Designing a nanobody against an AP-2-alpha-like transcription factor

The target is transcription factor AP-2-alpha-like, from Cypriniformes.

Target sequence: MTFPKLPVRGFLVESVLKVSDFHQAKRYLVTSEELQRRCSPPESYSANTVVAYLRKAKGQKRKIAERLAELDVMPSTRTKLTSQCSKLCEDECSDLADDIMYLAAKTIPQKRVAQALPEEGNVHAALARTEDCMKTLKAVENALEAHWETFNLATHGLGPAVIKGTISLIDSCLKEKMKALKTKNTDV

Starting nanobody, numbered sequentially along the chain: QVQLQESGGGLVQAGGSLRLSCAASGSISSDNIMGWYRQAPGKQRELVAAIDSGGSADYANSVKGRFTISRDNAANTVYLQMNSLKPEDTAVYYCNVLDEEDDDFYVEYWGQGTQVTVSS

Backbone model:
């Protein structure tokens, strides 16, 4: 959409989520903006936690601290929150979420899932209920997005991405049900 | 300071092919990563492919097997060969370079983008 006027700076890190093949591990740019998020609530990373986040040796702490100062990134005195998400940068989390959705699309038979859904009433009523369900699902997604900023920050983007992917999968199954219902209506 | 110039975008029918090029000018280190991102209307910008100076490439799952990234190190130019194009590939494609400034510390540069439109 809008590009920054100044070059973005950051640290290049190698992925800890390796796909076994013949190539080097994927690399990611951990930007100054990402580090500012890590050093702010809810996580409030300390300098030691930033060094670990960047997958650097403890002996590199002073060099990293100098770089952080140049980037106007101020670590906290004591880290307030960590989790397994602390092991992953934001772009790793994004790639992991994408892979989950790729595998879901490849391995979940959406038409069979739609066929297993219960049928009640006439076709017209079933179409209306299914459409209302899809509208409600979207409304729930929008409401969640309005309230998940802390969750997003704490999960490095992984939590919201997985929830959005799950909702998208459910929506696709409901669309397959709509197609099946419309076919029955045409046959009648 | 690095400047990026994309070319090769346009209109193509589904199933067709396009080749994008991006030349980097200015002072660039020998250790850099060149890549392509795309952004469709109303969507977030996403990585399409990246390639380092040694030729190691990585691809988004949505384009694997259809797109090929390559580079000419002497010309500081990256290419994206796009085959079997789908309407879903319609987007503005942006060139991206990560240039090493210091040990593990990089500067990211962006091109202005080139439109790719795939009609059905």
């Amino acid at each position: 959409m809008t590009f920054p006027k100044l070059p973005v700076r950051g640290f290049l890190v190698e992925s800890v989520l390796k796909v076994s093949d013949f190539h080097q591990a994927k690399r990611y740019l951990v930007t100054s903006e990402e580090l500012q998020r890590r050093c702010s609530p809810p996580e409030s990373y300390s300098a030691n936690t930033v060094v670990a986040y960047l997958r650097k040796a403890k002996g590199q702490k002073r060099k990293i601290a100098e770089r952080l100062a140049e980037l106007d990134v101020m670590p906290s005195t004591r880290t307030k929150l960590t989790s397994q998400c602390s092991k992953l940068c934001e772009d790793e989390c994004s790639d992991l979420a994408d892979d989950i959705m790729y595998l879901a699309a490849k391995t979940i038979p959406q038409k069979r899932v739609a066929q297993a859904l219960p049928e009640e009433g006439n076709v017209h009523a079933a179409l209306a209920r299914t459409e209302d369900c899809m509208k409600t699902l979207k409304a729930v997604e929008n409401a969640l997005e309005a309230h998940w900023e802390t969750f997003n920050l704490a999960t490095h983007g992984l939590g919201p991405a997985v929830i959005k992917g799950t909702i998208s999968l459910i929506d696709s199954c409901l669309k397959e049900k709509m197609k099946a219902l419309k076919t029955k209506n045409t046959d009648v | 300071q690095v400047q990026l110039q994309e070319s090769g975008g346009g209109l193509v029918q589904a199933g067709g092919s396009l080749r994008l090029s991006c030349a980097a000018s200015g002072s660039i280190s020998s250790d850099n990563i060149m890549g392509w991102y795309r952004q469709a209307p109303g969507k977030q910008r996403e990585l399409v492919a990246a390639i380092d100076s040694g030729g190691s490439a990585d691809y988004a799952n949505s384009v694997k097997g259809r797109f090929t990234i390559s580079r000419d190190n002497a010309a500081n130019t990256v290419y994206l060969q796009m085959n079997s194009l789908k309407p879903e590939d319609t987007a503005v494609y942006y060139c991206n370079v990560l240039d090493e400034e210091d040990d593990d510390f990089y500067v990211e540069y962006w091109g202005q983008g080139t439109q790719v439109t795939v009609s059905s």

All structures and binding effects here are computed predictions, not measurements.

The first step makes Leu98→Tyr and Asp103→Met in the binder's CDR3. Leu98 rests against the target's Leu29, and Asp103 grazes its Lys63. Does this pair improve the fit?

Prediction: No, binding worsens sharply. The model cannot place the binder reliably. A bulkier residue at 98 or the loss of a negative charge could be responsible.

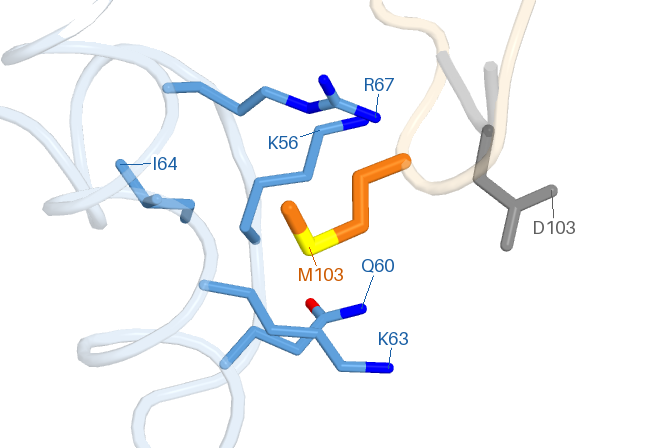
Asp103→Met near target Lys56, Lys63 and Arg67, with the old side chain gray, the new one orange and target residues blue. In every panel, a dashed line is a polar contact in that particular model; the text goes by what most predictions agree on, which may be fewer bonds.

Next come Ser56→Gly and Asp58→Asn in CDR2, with Asp103→Glu. The old residues lightly touch the target's Gln24, Lys26 and Lys63, respectively. Which way would binding move?

Prediction: Upward, most likely. Asn58 now also brushes Gln24, but such faint contacts do not explain the gain. This variant becomes the parent sequence.

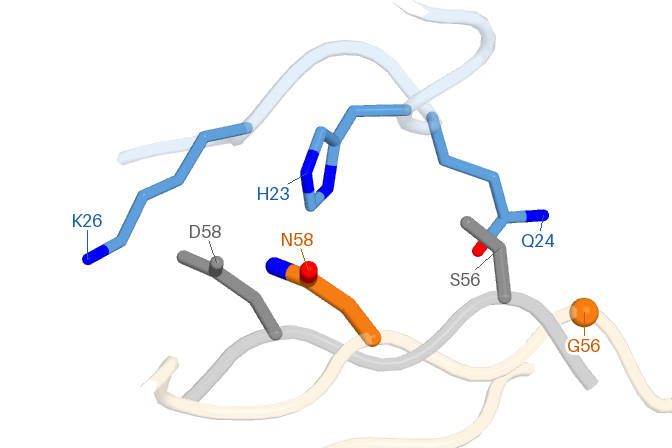
Asp58→Asn and Ser56→Gly beside target His23, Gln24 and Lys26.

Gly56 sits at the edge of the target's Gln24, while Asp102 forms salt bridges with its helix residues Lys63 and Arg67. Do Gly56→Asn and Asp102→Ser strengthen, weaken or preserve binding?

Prediction: They roughly preserve it. Asn56 makes no lasting contact. Ser102 hydrogen-bonds to Arg67 and Glu103 picks up Lys63, which may offset the lost charge. The parent sequence stays.

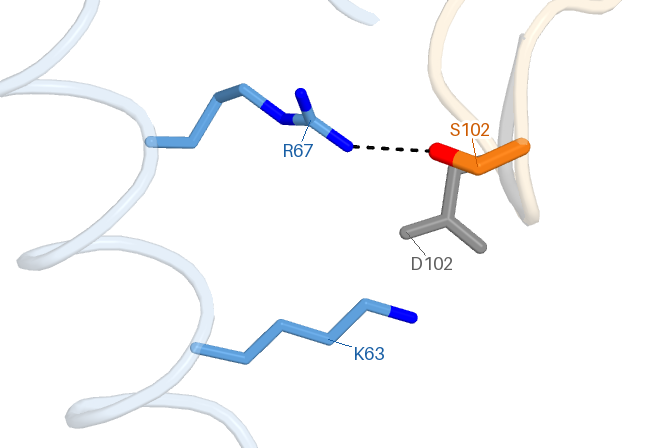
Asp102→Ser beside target Lys63 and Arg67.

Now Asp102→Ser is paired with Tyr106→Ser. Asp102 holds those two salt bridges, while CDR3's Tyr106 bonds backbone to backbone with the target's Gly10 and leans on its Leu12. Is binding lower or higher?

Prediction: Much lower, with no dependable binding position. Since Ser102 was tolerated in the previous step, suspicion falls on losing the tyrosine ring that covers Leu12.

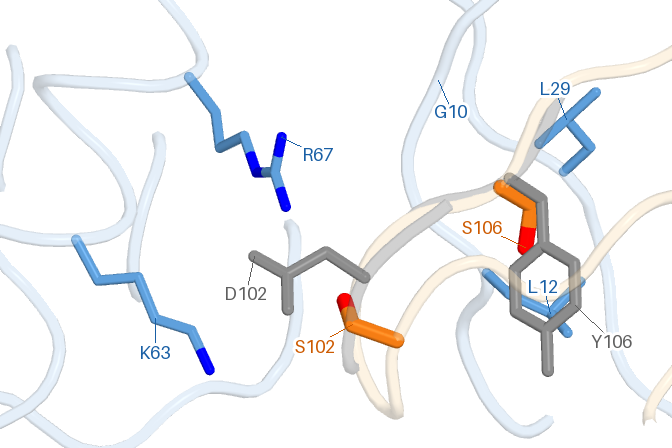
Tyr106→Ser and Asp102→Ser with target Gly10, Leu12, Lys63 and Arg67.

The next variant carries Ala57→Ile, Asp102→Glu and Val107→Thr. Ala57 in CDR2 has no regular partner, Asp102 pairs with the target's Lys63 and Arg67, and Val107 lies against its Arg9. Is this worth pursuing?

Prediction: Yes, it binds better. Ile57's backbone hydrogen-bonds to target Gln24, Glu102 keeps the Arg67 salt bridge, and Thr107 skims Pro7, Val8 and Arg9. The new bond may help, though no substitution is isolated. All three enter the parent sequence.

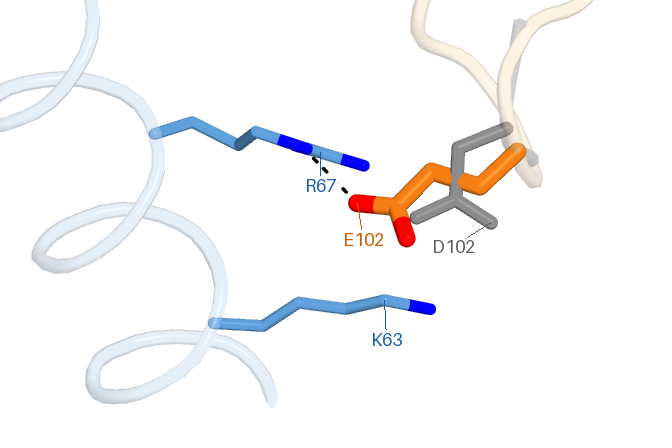
Asp102→Glu beside target Lys63 and Arg67.

Ile57 bonds to the target's Gln24 and Glu102 to its Arg67. CDR3's Asp104 makes a backbone bond to target Leu12 and a salt bridge with Lys56. Do Ile57→Leu, Glu102→Ala and Asp104→Pro improve complementarity?

Prediction: No, binding is far worse, and the model finds no convincing arrangement. Two acids facing basic residues are gone, and proline cannot donate a backbone hydrogen bond, so several causes are plausible.

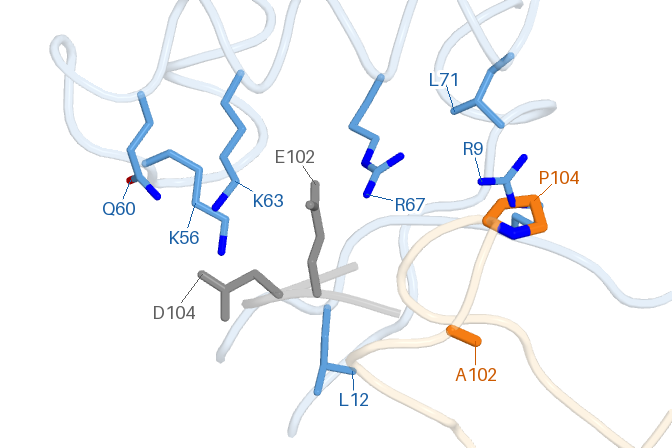
Asp104→Pro and Glu102→Ala, laid onto the parent's pose, near target Leu12, Lys56, Lys63 and Arg67.

Suppose the parent sequence acquires Ile33→Leu, Asp52→Phe and Asp104→Tyr. Ile33 in CDR1 grazes the target's Leu12 and Arg27, Asp52 in CDR2 forms a salt bridge with Arg27, and Asp104 holds Leu12 and Lys56. Where does binding go?

Prediction: Steeply downward, and the binder's placement becomes uncertain. Trading two salt-bridging acids for neutral rings probably suits this basic surface poorly.

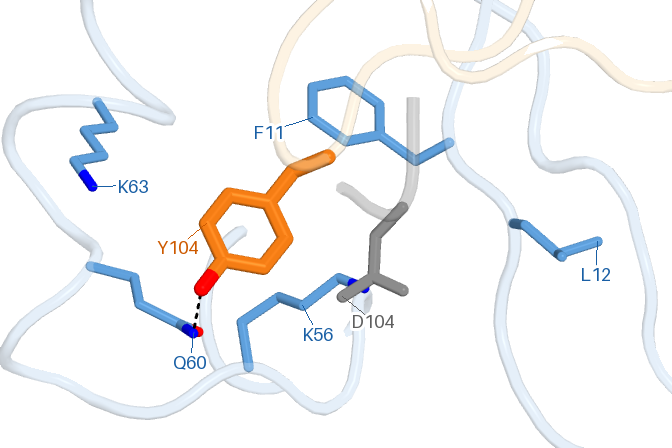
Asp104→Tyr near target Phe11, Leu12 and Lys56.

Another step combines Ile33→Val, Phe105→Tyr and Tyr106→Leu. Ile33 is peripheral, and Tyr106 meets the target's Gly10 and Leu12. Phe105 nestles between its strand residues Arg9, Gly10 and Phe11 and helix residues Arg67 and Leu71. What is the best estimate for binding?

Prediction: It weakens greatly. The binder shifts, Val33 loses touch, and the Asp52 salt bridge to target Arg27 breaks as Asp104 takes that partner. Leu106 keeps its contacts and adds Leu29, while Tyr105 hydrogen-bonds to Glu70 but leaves Gly10 and Leu71. The hydroxyl may pull the ring from its seat, though the other substitutions could also drive the shift.

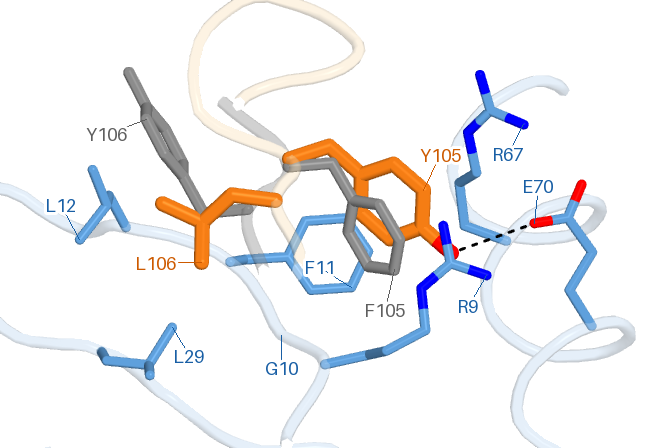
Phe105→Tyr and Tyr106→Leu with target Arg9 to Leu12, Leu29, Arg67 and Glu70.

In CDR2, Ser53 has no steady partner and Gly56 just reaches the target's Gln24 and Arg27. Is binding lower or higher after Ser53→Thr and Gly56→Asn?

Prediction: Neither; essentially the same. Thr53 stays clear and Asn56 only brushes Gln24, so both seem too peripheral to matter here. Neither is kept.

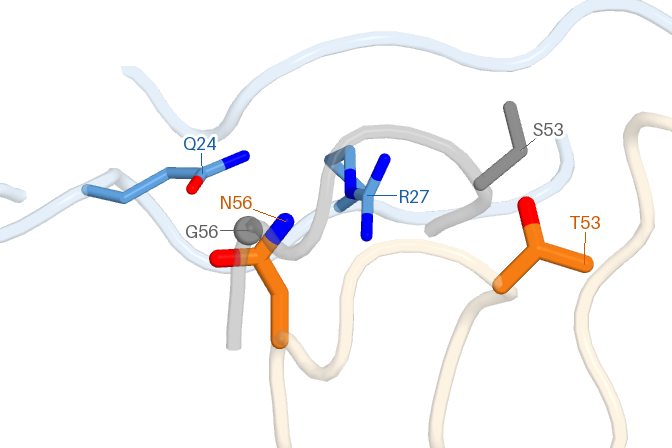
Gly56→Asn and Ser53→Thr near target Gln24 and Arg27.

Asp104 engages the target's Leu12 and Lys56, and Thr107 skims its Pro7, Val8 and Arg9. Is a variant with Asp104→Asn and Thr107→Gly worth pursuing?

Prediction: No, it binds worse. Asn104 still touches Lys56 but loses the salt bridge and the Leu12 backbone bond, and Gly107 loses Pro7. Asparagine is close to aspartate in shape, which suggests charge matters, although glycine may also loosen the loop.

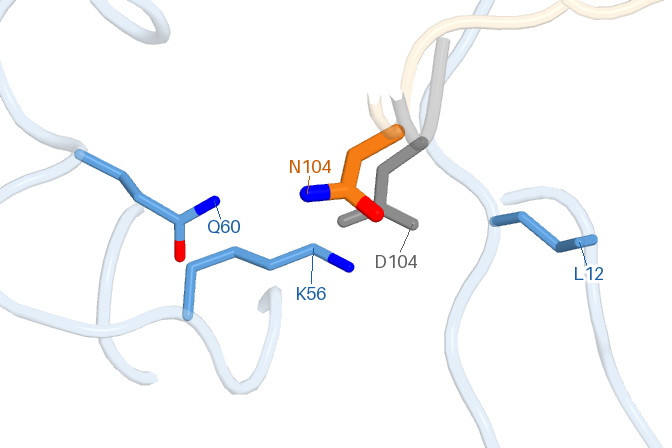
Asp104→Asn beside target Leu12, Lys56 and Gln60.

Ile57, Asp104 and Tyr106 make backbone bonds to the target's Gln24, Leu12 and Gly10, respectively. Do Ile57→Leu, Asp104→Tyr and Tyr106→Ile improve the fit?

Prediction: No, binding worsens greatly, and no trustworthy complex emerges. Backbone bonds probably depend on side chains to hold them in place, and both the acid facing Lys56 and the ring covering Leu12 are gone.

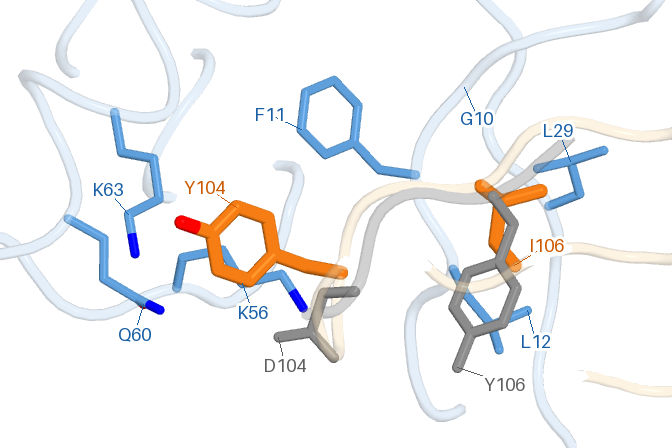
Asp104→Tyr and Tyr106→Ile near target Gly10, Leu12, Leu29 and Lys56.

With Ile57 again bonded to the target's Gln24 and Tyr106 lying over its Leu12, which way would Ile57→Asn and Tyr106→Arg move binding?

Prediction: Far downward, most likely, with the docking left unresolved. Arginine brings charge to a hydrophobic spot on an already positive surface, though Asn57 may share the blame.

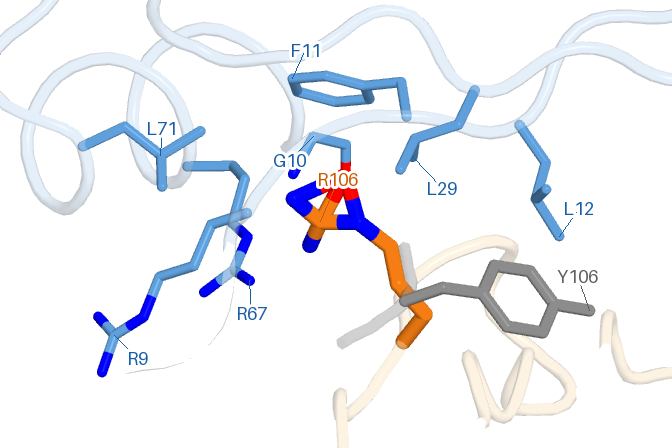
Tyr106→Arg near target Arg9 to Leu12 and Leu29.

Gly56 grazes the target's Gln24 and Arg27, Glu102 pairs with its Arg67, and Glu103 has no steady contact. Do Gly56→Asn, Glu102→Tyr and Glu103→Trp strengthen, weaken or preserve binding?

Prediction: They weaken it. Asn56 brushes Gln24, Tyr102 rests on Arg67 without a salt bridge, and Trp103 spreads over Lys56, Gln60 and Lys63. The added contact apparently does not repay the loss of two negative charges.

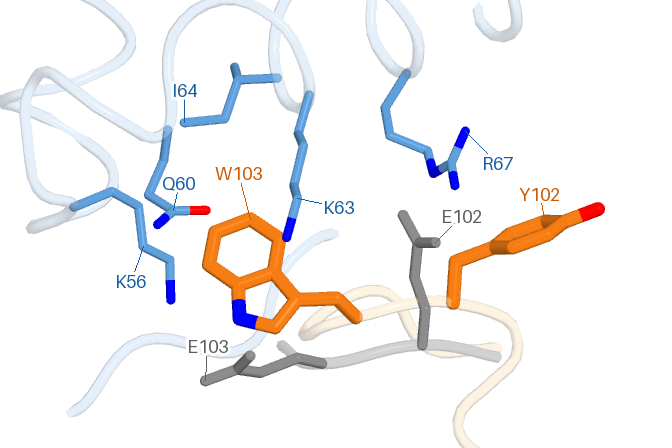
Glu102→Tyr and Glu103→Trp with target Lys56, Gln60, Lys63 and Arg67.

Now Gly56→Asn comes with Glu100→Arg. Gly56 lies near the target's Gln24 and Arg27, while Glu100 in CDR3 has no regular partner. Is binding lower or higher?

Prediction: Higher. Asn56 settles against Gln24, and Arg100 makes no steady contact. Asn56 brought no gain in earlier combinations, so Arg100 may help indirectly, but the contacts do not show how. Both join the parent sequence.

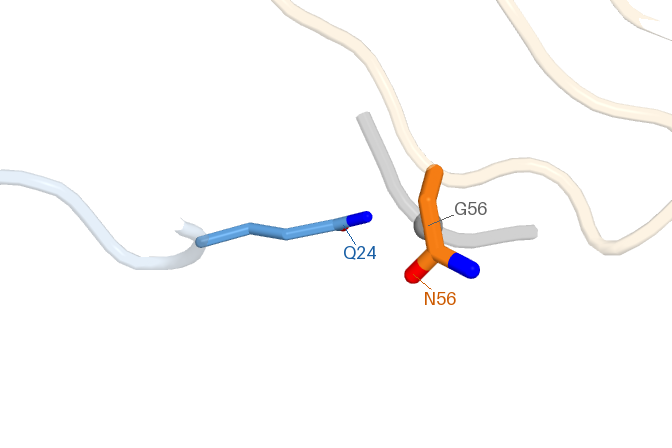
Gly56→Asn beside target Gln24.

Asp104 holds the target's Leu12 and Lys56, Phe105 sits between its strand and helix, and Tyr106 meets its Gly10 and Leu12. Is the combination of Asp104→Ser, Phe105→Trp and Tyr106→Val worth pursuing?

Prediction: No, it binds far worse. All three keep their partners, but Ser104 offers Lys56 only a hydrogen bond. The binder's Asp52 and Glu101 lose their salt bridges to Arg27 and Arg9, and its Arg100 approaches the like-charged Arg27. Reshaping this stretch seems to disturb charge pairing around it.

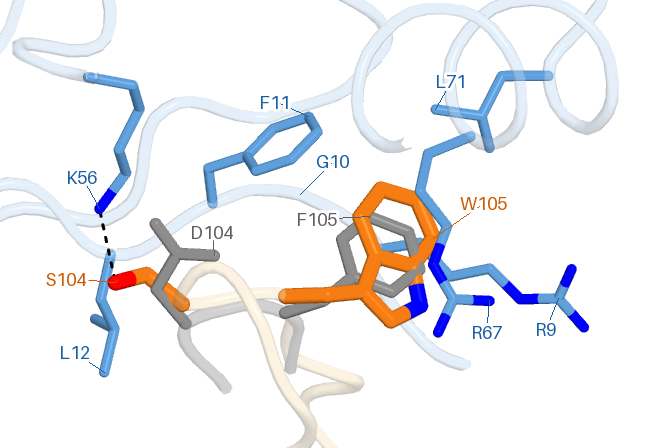
Phe105→Trp and Asp104→Ser with target Arg9 to Leu12, Lys56, Arg67 and Leu71.

Glu101 forms a salt bridge with the target's Arg9, Phe105 lies between its Phe11 and Leu71, and Thr107 rests on its Pro7 and Arg9. Do Glu101→Asp, Phe105→Leu and Thr107→Ala improve complementarity?

Prediction: No, binding is about unchanged. Asp101 keeps the salt bridge, while Leu105 and Ala107 lose only Arg9. Preserving charge and hydrophobicity may suffice, even though Asp104's backbone bond and Glu102's salt bridge to target Lys63 lapse. The parent sequence stands.

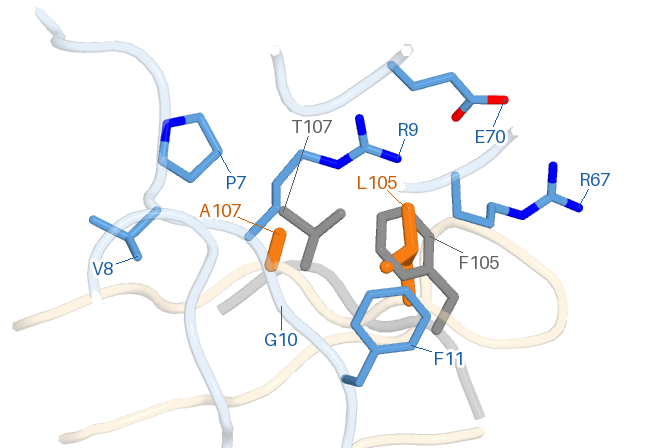
Phe105→Leu and Thr107→Ala with target Pro7 to Phe11, Arg67 and Glu70.

The best design overall carries Ser56→Asn, Ala57→Ile, Asp58→Asn, Glu100→Arg, Asp102→Glu, Asp103→Glu and Val107→Thr. It is predicted to bind far better than the start, with a confidently modelled interface.

Final sequence: QVQLQESGGGLVQAGGSLRLSCAASGSISSDNIMGWYRQAPGKQRELVAAIDSGGNINYANSVKGRFTISRDNAANTVYLQMNSLKPEDTAVYYCNVLDREEEDFYTEYWGQGTQVTVSS

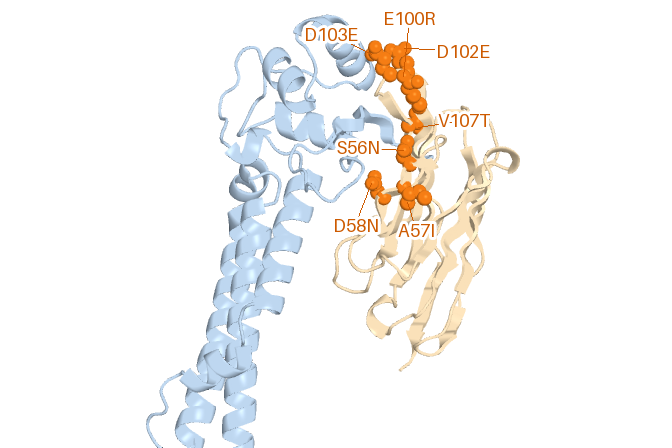
The final complex, with the target pale blue, the binder pale orange and side chains that differ from the start as orange spheres.

The predictions favor a CDR3 that runs along the target's strand, with binder residues 104, 106 and 108 making backbone bonds to Leu12, Gly10 and Val8. Position 105 suits a hydrophobic side chain, phenylalanine or possibly leucine, between target Phe11 and Leu71. Tyrosine is favored at 106, over Leu12, while Thr107 and Tyr109 cover Pro7.

Around this core, the predictions favor acids facing the target's basic residues: Asp52 to Arg27, Glu or Asp at 101 to Arg9, Glu102 to Lys63 and Arg67, and Asp104 to Lys56. Position 102 looks more forgiving than 104, and the CDR2 rim near Gln24 accepts several small or polar residues at 56. The changes to avoid are replacing Asp104 or Tyr106, enlarging Phe105, and swapping interface acids for aromatic rings. Every such variant is predicted to bind worse, though each carried other substitutions too.